Client: My target is a DUF4183 domain-containing protein from Paenibacillus: MGRKRACTIRRVRTIEIRPKVKRYFYITPTNIELTEDGYVISPKQCMNDRGNAAESFCNFGKAGYFNLYINGVMQGGSLYKVNSRRLALTATGQTIYEGTPIILESIGFYLVKKK

My starting nanobody is: QVQLVESGGGPVEAGGSLRLSCAASGRDLDLLIIAWFRQAPGKEREFLSVLNLFSGRISIADSVKGRFTMSRDPAKITVYLQMNGLKPEDTAVYYCAAGFPNGNVPYDDLSRYDDWGQGTQVTVSS

In silico complex, binder last:
Amino acid sequence: MGRKRACTIRRVRTIEIRPKVKRYFYITPTNIELTEDGYVISPKQCMNDRGNAAESFCNFGKAGYFNLYINGVMQGGSLYKVNSRRLALTATGQTIYEGTPIILESIGFYLVKKK
Amino acid sequence: QVQLVESGGGPVEAGGSLRLSCAASGRDLDLLIIAWFRQAPGKEREFLSVLNLFSGRISIADSVKGRFTMSRDPAKITVYLQMNGLKPEDTAVYYCAAGFPNGNVPYDDLSRYDDWGQGTQVTVSS
């Protein structure tokens, strides 16, 4: 017997779903104390994928989501908040040592109509 | 840029109570810390309390702990300072101030705060 075939985009030639990913890289210039108060990072403190200072954090809204990595470790969603102007880290009681990479990844999806 | 407006000051008898309000408007309000300071005539601005709107955490200066409490209206960006057991030495202009979280700078450092209200006078008579 046959397995049930999934309906795929290739069977509907008029619409494709494509991902879009934006990355922002912040190398901490000093120790960051996440004591009783968090810490806020701006886009201008970050480098984008092209190696330039970022002007904003791209927010794909309901069509997307964020990942945050501190020293390569993915952070739970409750530990930070993002908008186009700010990345806010919560007060965890930890110290982020100078030279630590902090990476914000913004992921979105969009539709492309084919001929 | 955040705009702050204090209200609720005025004359009060020693032992009395007042509730000050700080209404915030602007952008990124949910990421702010909002603090209360006061300045008595001839004195420096004194840190009283701070609320982190993102985390909900409150810190209160030891000098007023037990007499002053801080709260917020969850439906609005309005922050309150409840002052009980008022004494003549509490007479001052009370300011609210706003800034973004920065764990590297103490709360009583005025450089933490980008925006300040105009102040409201509290006068405690004996």

Where do they meet?

Consultant: The structures and binding changes here are all computed, not measured. Numbering runs sequentially along each chain, without an antibody scheme. The binder's CDR1 faces a basic patch of target Lys81, Arg85 and Arg86. CDR2 reaches target Tyr80 and Thr90, while CDR3 lies along target Glu36 to Val40.

Client: Binder Tyr107 rests against target Asp37 and hydrogen-bonds to the Glu36 backbone. How does Tyr107→Pro compare with the start?

Consultant: It is predicted to bind worse. Proline makes no lasting contact, and binder Asn52 and Asn102 lose their hydrogen bonds to Asp37. The aromatic ring probably helps seat this region.

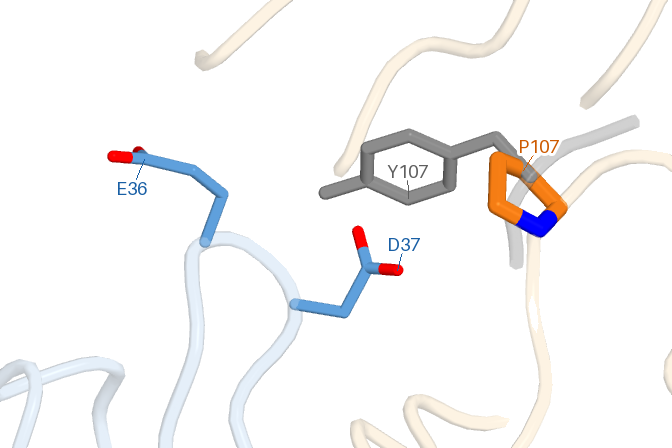
Tyr107→Pro beside target Glu36 and Asp37, with the old side chain gray, the new one orange and target residues blue. Throughout, dashed lines are the polar contacts of just the one model drawn; the text goes by what most predictions agree on, which may be fewer bonds.

Client: Binder Asp28 bonds with target Asn83 and Arg85, Ile33 grazes Asp37, and Asn102 contacts Asp37 through Tyr39. How would you rate Asp28→Gly + Ile33→Asn + Asn102→Ser?

Consultant: It probably underperforms the start by a wide margin. No reliable binding pose emerges, so I can neither describe new contacts nor blame one mutation.

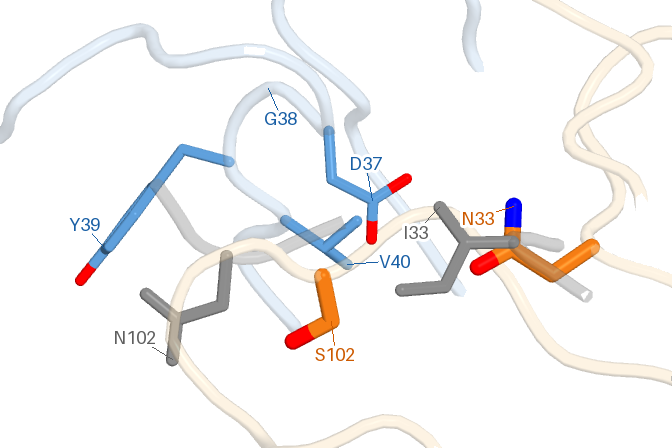
Asn102→Ser and Ile33→Asn, with target Asp37 through Val40.

Client: Is Leu53→Trp + Phe54→Leu + Tyr107→Phe likely to be harmful? Besides Tyr107, it replaces Leu53, which has no stable contact, and Phe54, which touches target Tyr80, Lys81, Ala88 and Thr90.

Consultant: No, it is predicted to be neutral, and the start remains the current lead. Leu54 keeps only Lys81, Phe107 keeps Asp37, and binder Asp28 gains a salt bridge to target Arg86. Gains and losses may cancel.

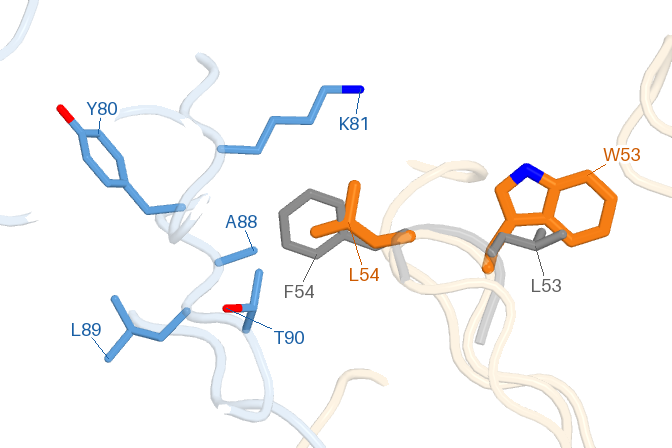
Phe54→Leu and Leu53→Trp, with target Tyr80, Lys81 and Ala88 through Thr90.

Client: What does Tyr107→Phe do alone, removing the hydroxyl that bonds to target Glu36?

Consultant: It strengthens predicted binding and becomes the current lead. The ring lies against Glu36 and Asp37, and the salt bridge from binder Asp28 to Arg86 appears again, though Phe54 loses target Ala88. Given the proline result, the ring seems to matter more than the hydrogen bond.

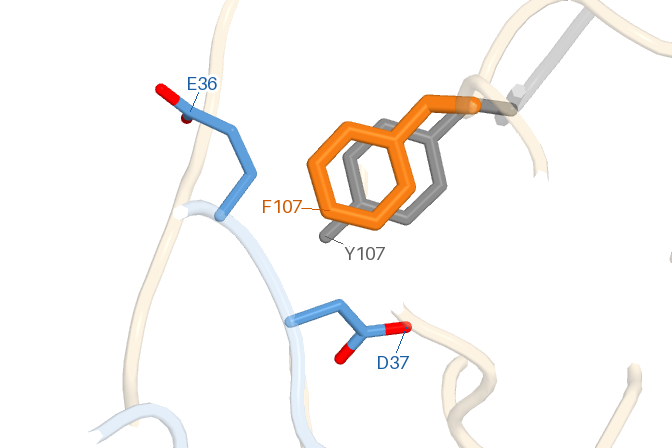
Tyr107→Phe beside target Glu36 and Asp37.

Client: Binder Ser55 has no regular partner on the target. Would Ser55→Asn strengthen the grip?

Consultant: No, modelled binding stays roughly where it was, so serine stays. Asparagine only brushes target Thr90, probably too lightly to matter.

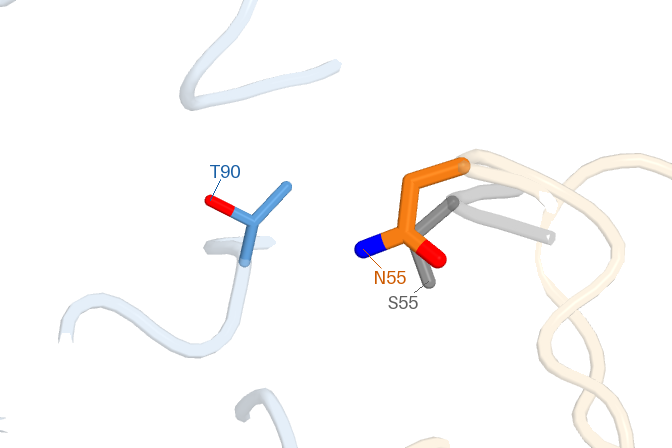
Ser55→Asn near target Thr90.

Client: Binder Leu31 leans on target Lys81 and Arg86, and Phe54 on Tyr80, Lys81 and Thr90. How does Leu31→Tyr + Phe54→Leu + Ser55→Asn compare with the current lead?

Consultant: It is expected to bind worse. Tyr31 adds hydrogen bonds to the backbone of target Val82 and Asn83, and Asn55 grazes Ala91, but Leu54 retains only Lys81. That lost packing may outweigh the additions.

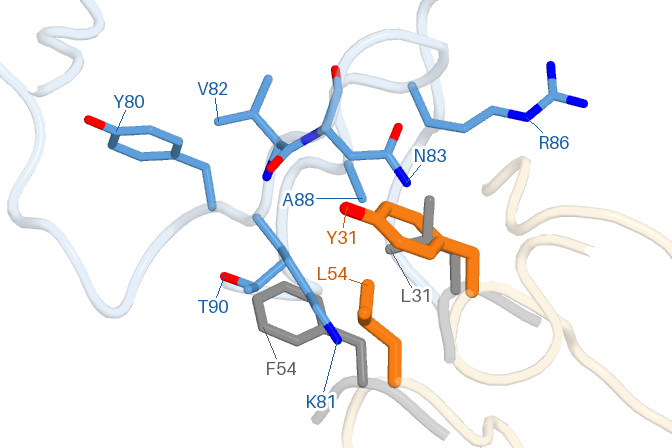
Leu31→Tyr and Phe54→Leu, with target Tyr80 through Asn83, Arg86, Ala88 and Thr90.

Client: How do you assess Leu31→Tyr + Ile58→Thr + Ser111→Gly? Of the old residues, only Leu31 consistently touches the target.

Consultant: It probably outperforms the current lead, and all three mutations carry forward on that prediction. Tyr31 spreads over target Lys81, Val82, Asn83, Arg86 and Ala88, hydrogen-bonding to the Val82 and Asn83 backbone. Thr58 and Gly111 make no lasting contact. Tyrosine's broad ring and polar tip are the likeliest explanation, though this variant doesn't isolate them.

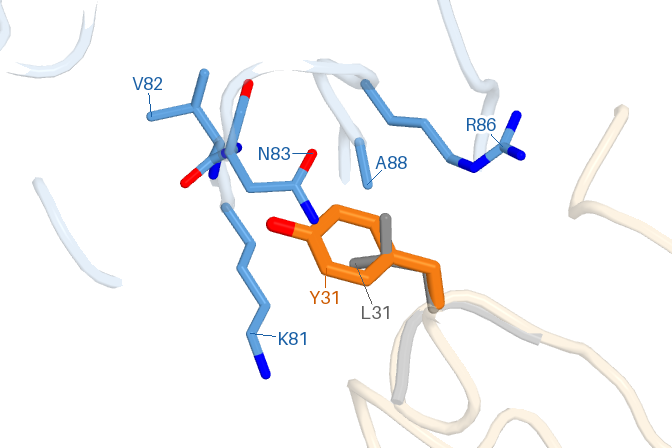
Leu31→Tyr among target Lys81, Val82, Asn83, Arg86 and Ala88.

Client: Binder Asn52 now just grazes target Asp37, while Leu53 and Ser55 lack steady partners. Is Asn52→Met + Leu53→Trp + Ser55→Asn likely to hurt?

Consultant: Yes, it is predicted to be very harmful. Met52 skims target Glu36 and Asp37, Asn55 skims Thr90, and Trp53 finds no partner. Binder Tyr31 loses its packing against Val82, and Arg57 against Ala91. The bulkier residues may shift CDR2.

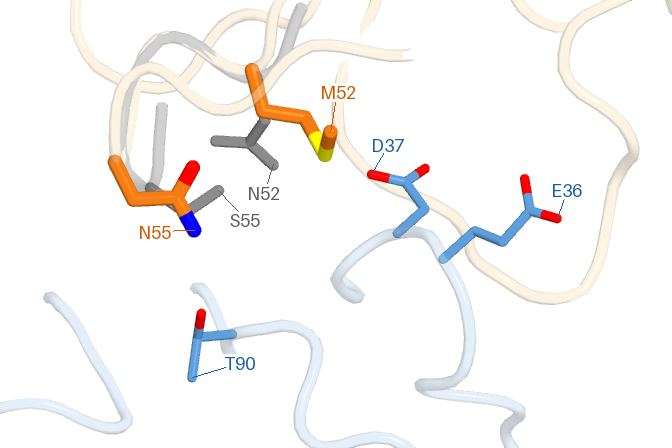
Asn52→Met and Ser55→Asn, with target Glu36, Asp37 and Thr90.

Client: What does Phe54→Leu do by itself, replacing the ring against target Tyr80, Lys81 and Thr90?

Consultant: It sharply weakens computed binding. Leucine again reaches only Lys81, while binder Tyr31 lets go of target Val82 and Arg57 of Ala91. The flat ring apparently spans a surface that leucine cannot, and may steady neighbouring contacts.

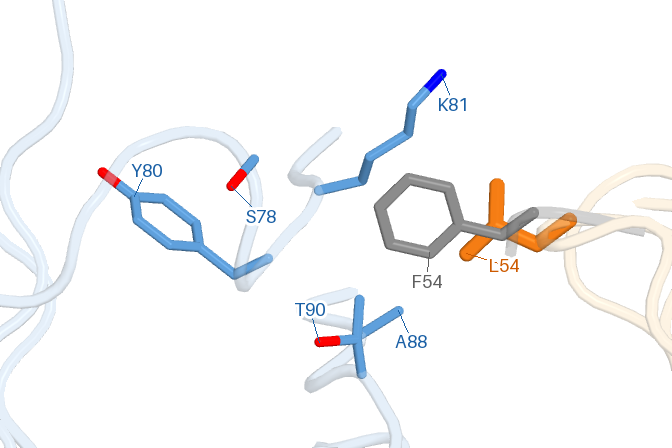
Phe54→Leu with target Ser78, Tyr80, Lys81, Ala88 and Thr90.

Client: Binder Arg57 touches target Ala91, Phe100 meets Val40 and Arg86, and Pro101 sits on Gly38 and Val40. Would Arg57→Lys + Phe100→Tyr + Pro101→Ser tighten the grip?

Consultant: No, the predicted grip is much weaker. Tyr100 and Ser101 add hydrogen bonds to target Arg86 and Asp37, respectively, but Lys57 loses Ala91 and Phe107 loses Glu36. Perhaps the new bonds cannot repay lost packing and proline's rigidity, but the individual effects are unresolved.

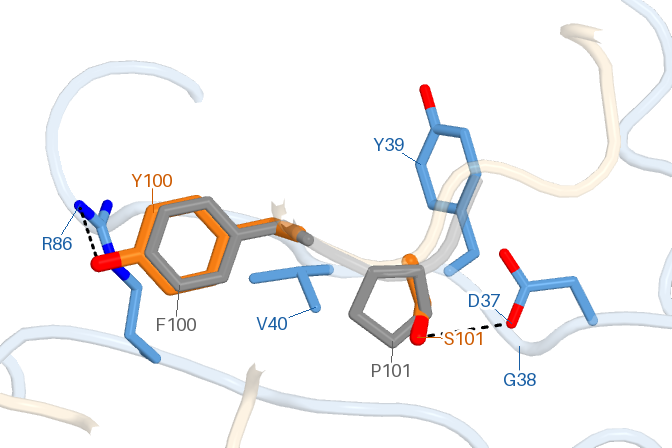
Pro101→Ser and Phe100→Tyr, with target Asp37 through Val40 and Arg86.

Client: How does Asn52→Met alone compare with the current lead, given asparagine's light touch on target Asp37?

Consultant: It is predicted to bind worse. Methionine settles against Asp37, while binder Arg57 loses Ala91. A longer, nonpolar side chain may be a poor neighbour for that acidic loop.

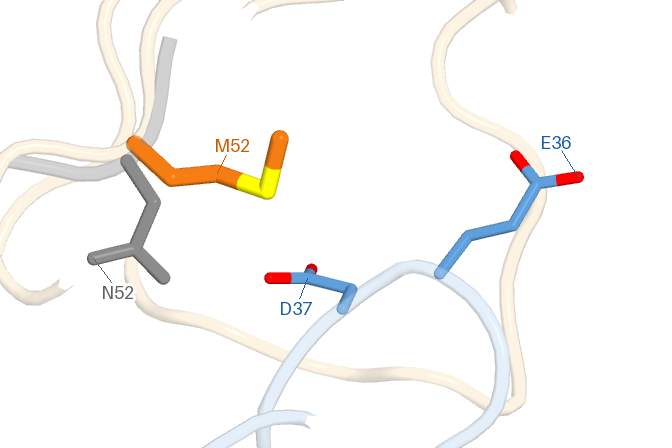
Asn52→Met beside target Glu36 and Asp37.

Client: Binder Tyr31 covers the patch around target Val82, Phe54 spans Tyr80, Lys81 and Thr90, and Gly99 has no stable contact. How would you evaluate Tyr31→Leu + Phe54→Arg + Gly99→Ala?

Consultant: It probably falls far short of the current lead, and no trustworthy pose is predicted. Removing two rings and putting a positive charge near target Lys81 could contribute, as could the alanine.

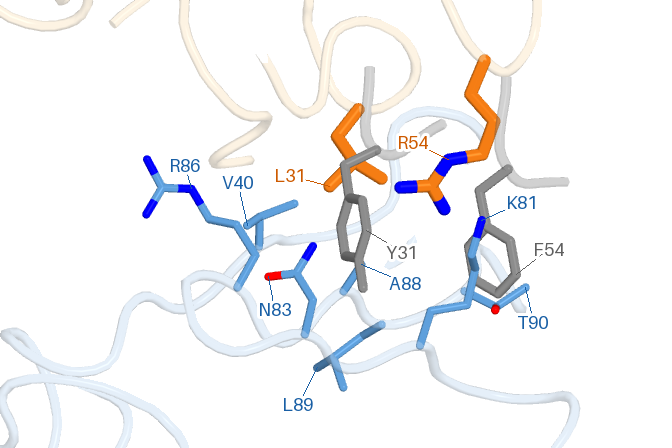
Tyr31→Leu and Phe54→Arg, with target residues including Lys81, Asn83, Arg86 and Thr90.

Client: Is Gly99→Ala alone likely to be harmful, with glycine making no steady contact?

Consultant: Yes, the predicted harm is large. Alanine doesn't engage the target either, and the scattered contact changes elsewhere don't explain so big a drop. CDR3 may need glycine's small size or backbone freedom.

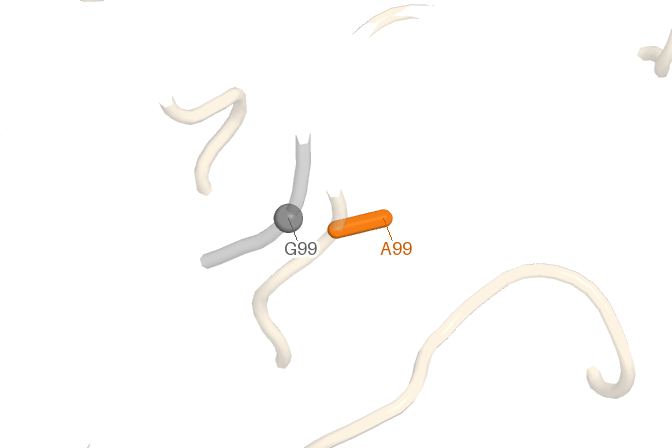
Gly99→Ala, with no target residue close enough to draw.

Client: Binder Thr58 has no regular target partner. What does the reversal Thr58→Ile do?

Consultant: Nothing notable; predicted binding holds steady, and threonine stays. Isoleucine also lacks a partner, though the backbone bond between binder Pro101 and target Val40 drops out. Thr58 therefore probably contributes little to the earlier gain.

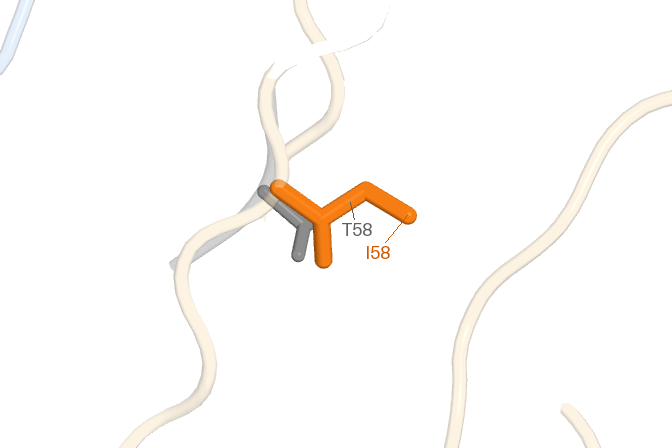
Thr58→Ile, with no target residue near enough to show.

Client: Binder Leu53 likewise lacks a lasting contact. Would Leu53→Trp alone strengthen the grip?

Consultant: No, it greatly weakens modelled binding. Tryptophan gains no contact, and binder Arg57 loses target Ala91. Its bulk may disturb CDR2, but it also appears in an earlier neutral combination, so the cost may depend on its neighbours.

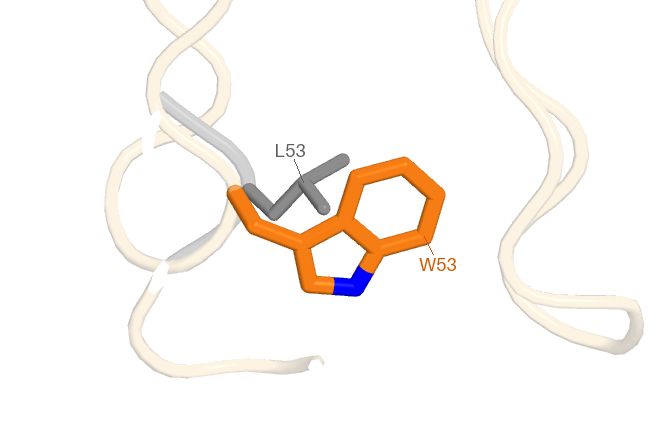
Leu53→Trp, with no target residue within drawing range.

Client: Which design comes out best overall?

Consultant: The one carrying Leu31→Tyr + Ile58→Thr + Tyr107→Phe + Ser111→Gly. It is predicted to bind far better than the start, with moderate confidence in its interface. Its sequence is: QVQLVESGGGPVEAGGSLRLSCAASGRDLDYLIIAWFRQAPGKEREFLSVLNLFSGRTSIADSVKGRFTMSRDPAKITVYLQMNGLKPEDTAVYYCAAGFPNGNVPFDDLGRYDDWGQGTQVTVSS

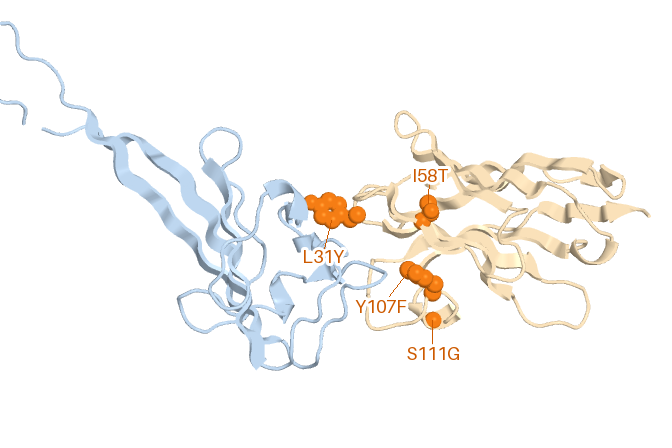
The whole final complex, with the target pale blue, the binder pale orange and side chains that differ from the start as orange spheres.

Client: So what does this target want from a binder?

Consultant: The predictions favor aromatic rings at three binder positions: Phe54 across target Tyr80, Lys81 and Thr90, Phe107 against Glu36 and Asp37, and probably Tyr31 at the Val82 and Asn83 backbone, although its benefit is never separated from Gly111's. Around them, the best model keeps binder Asp28 and Asp30 paired with the basic patch, Arg112 paired with target Asp37, and Phe100 against Val40 and Arg86. The backbone of binder Pro101 through Gly103 bonds to target Gly38 and Val40.

They also favor keeping binder Asn52, Leu53 and Gly99, where larger residues tried singly all cost predicted binding despite little direct contact. Avoid leucine at 54 and proline at 107, and don't assume that extra hydrogen bonds will make up for lost packing.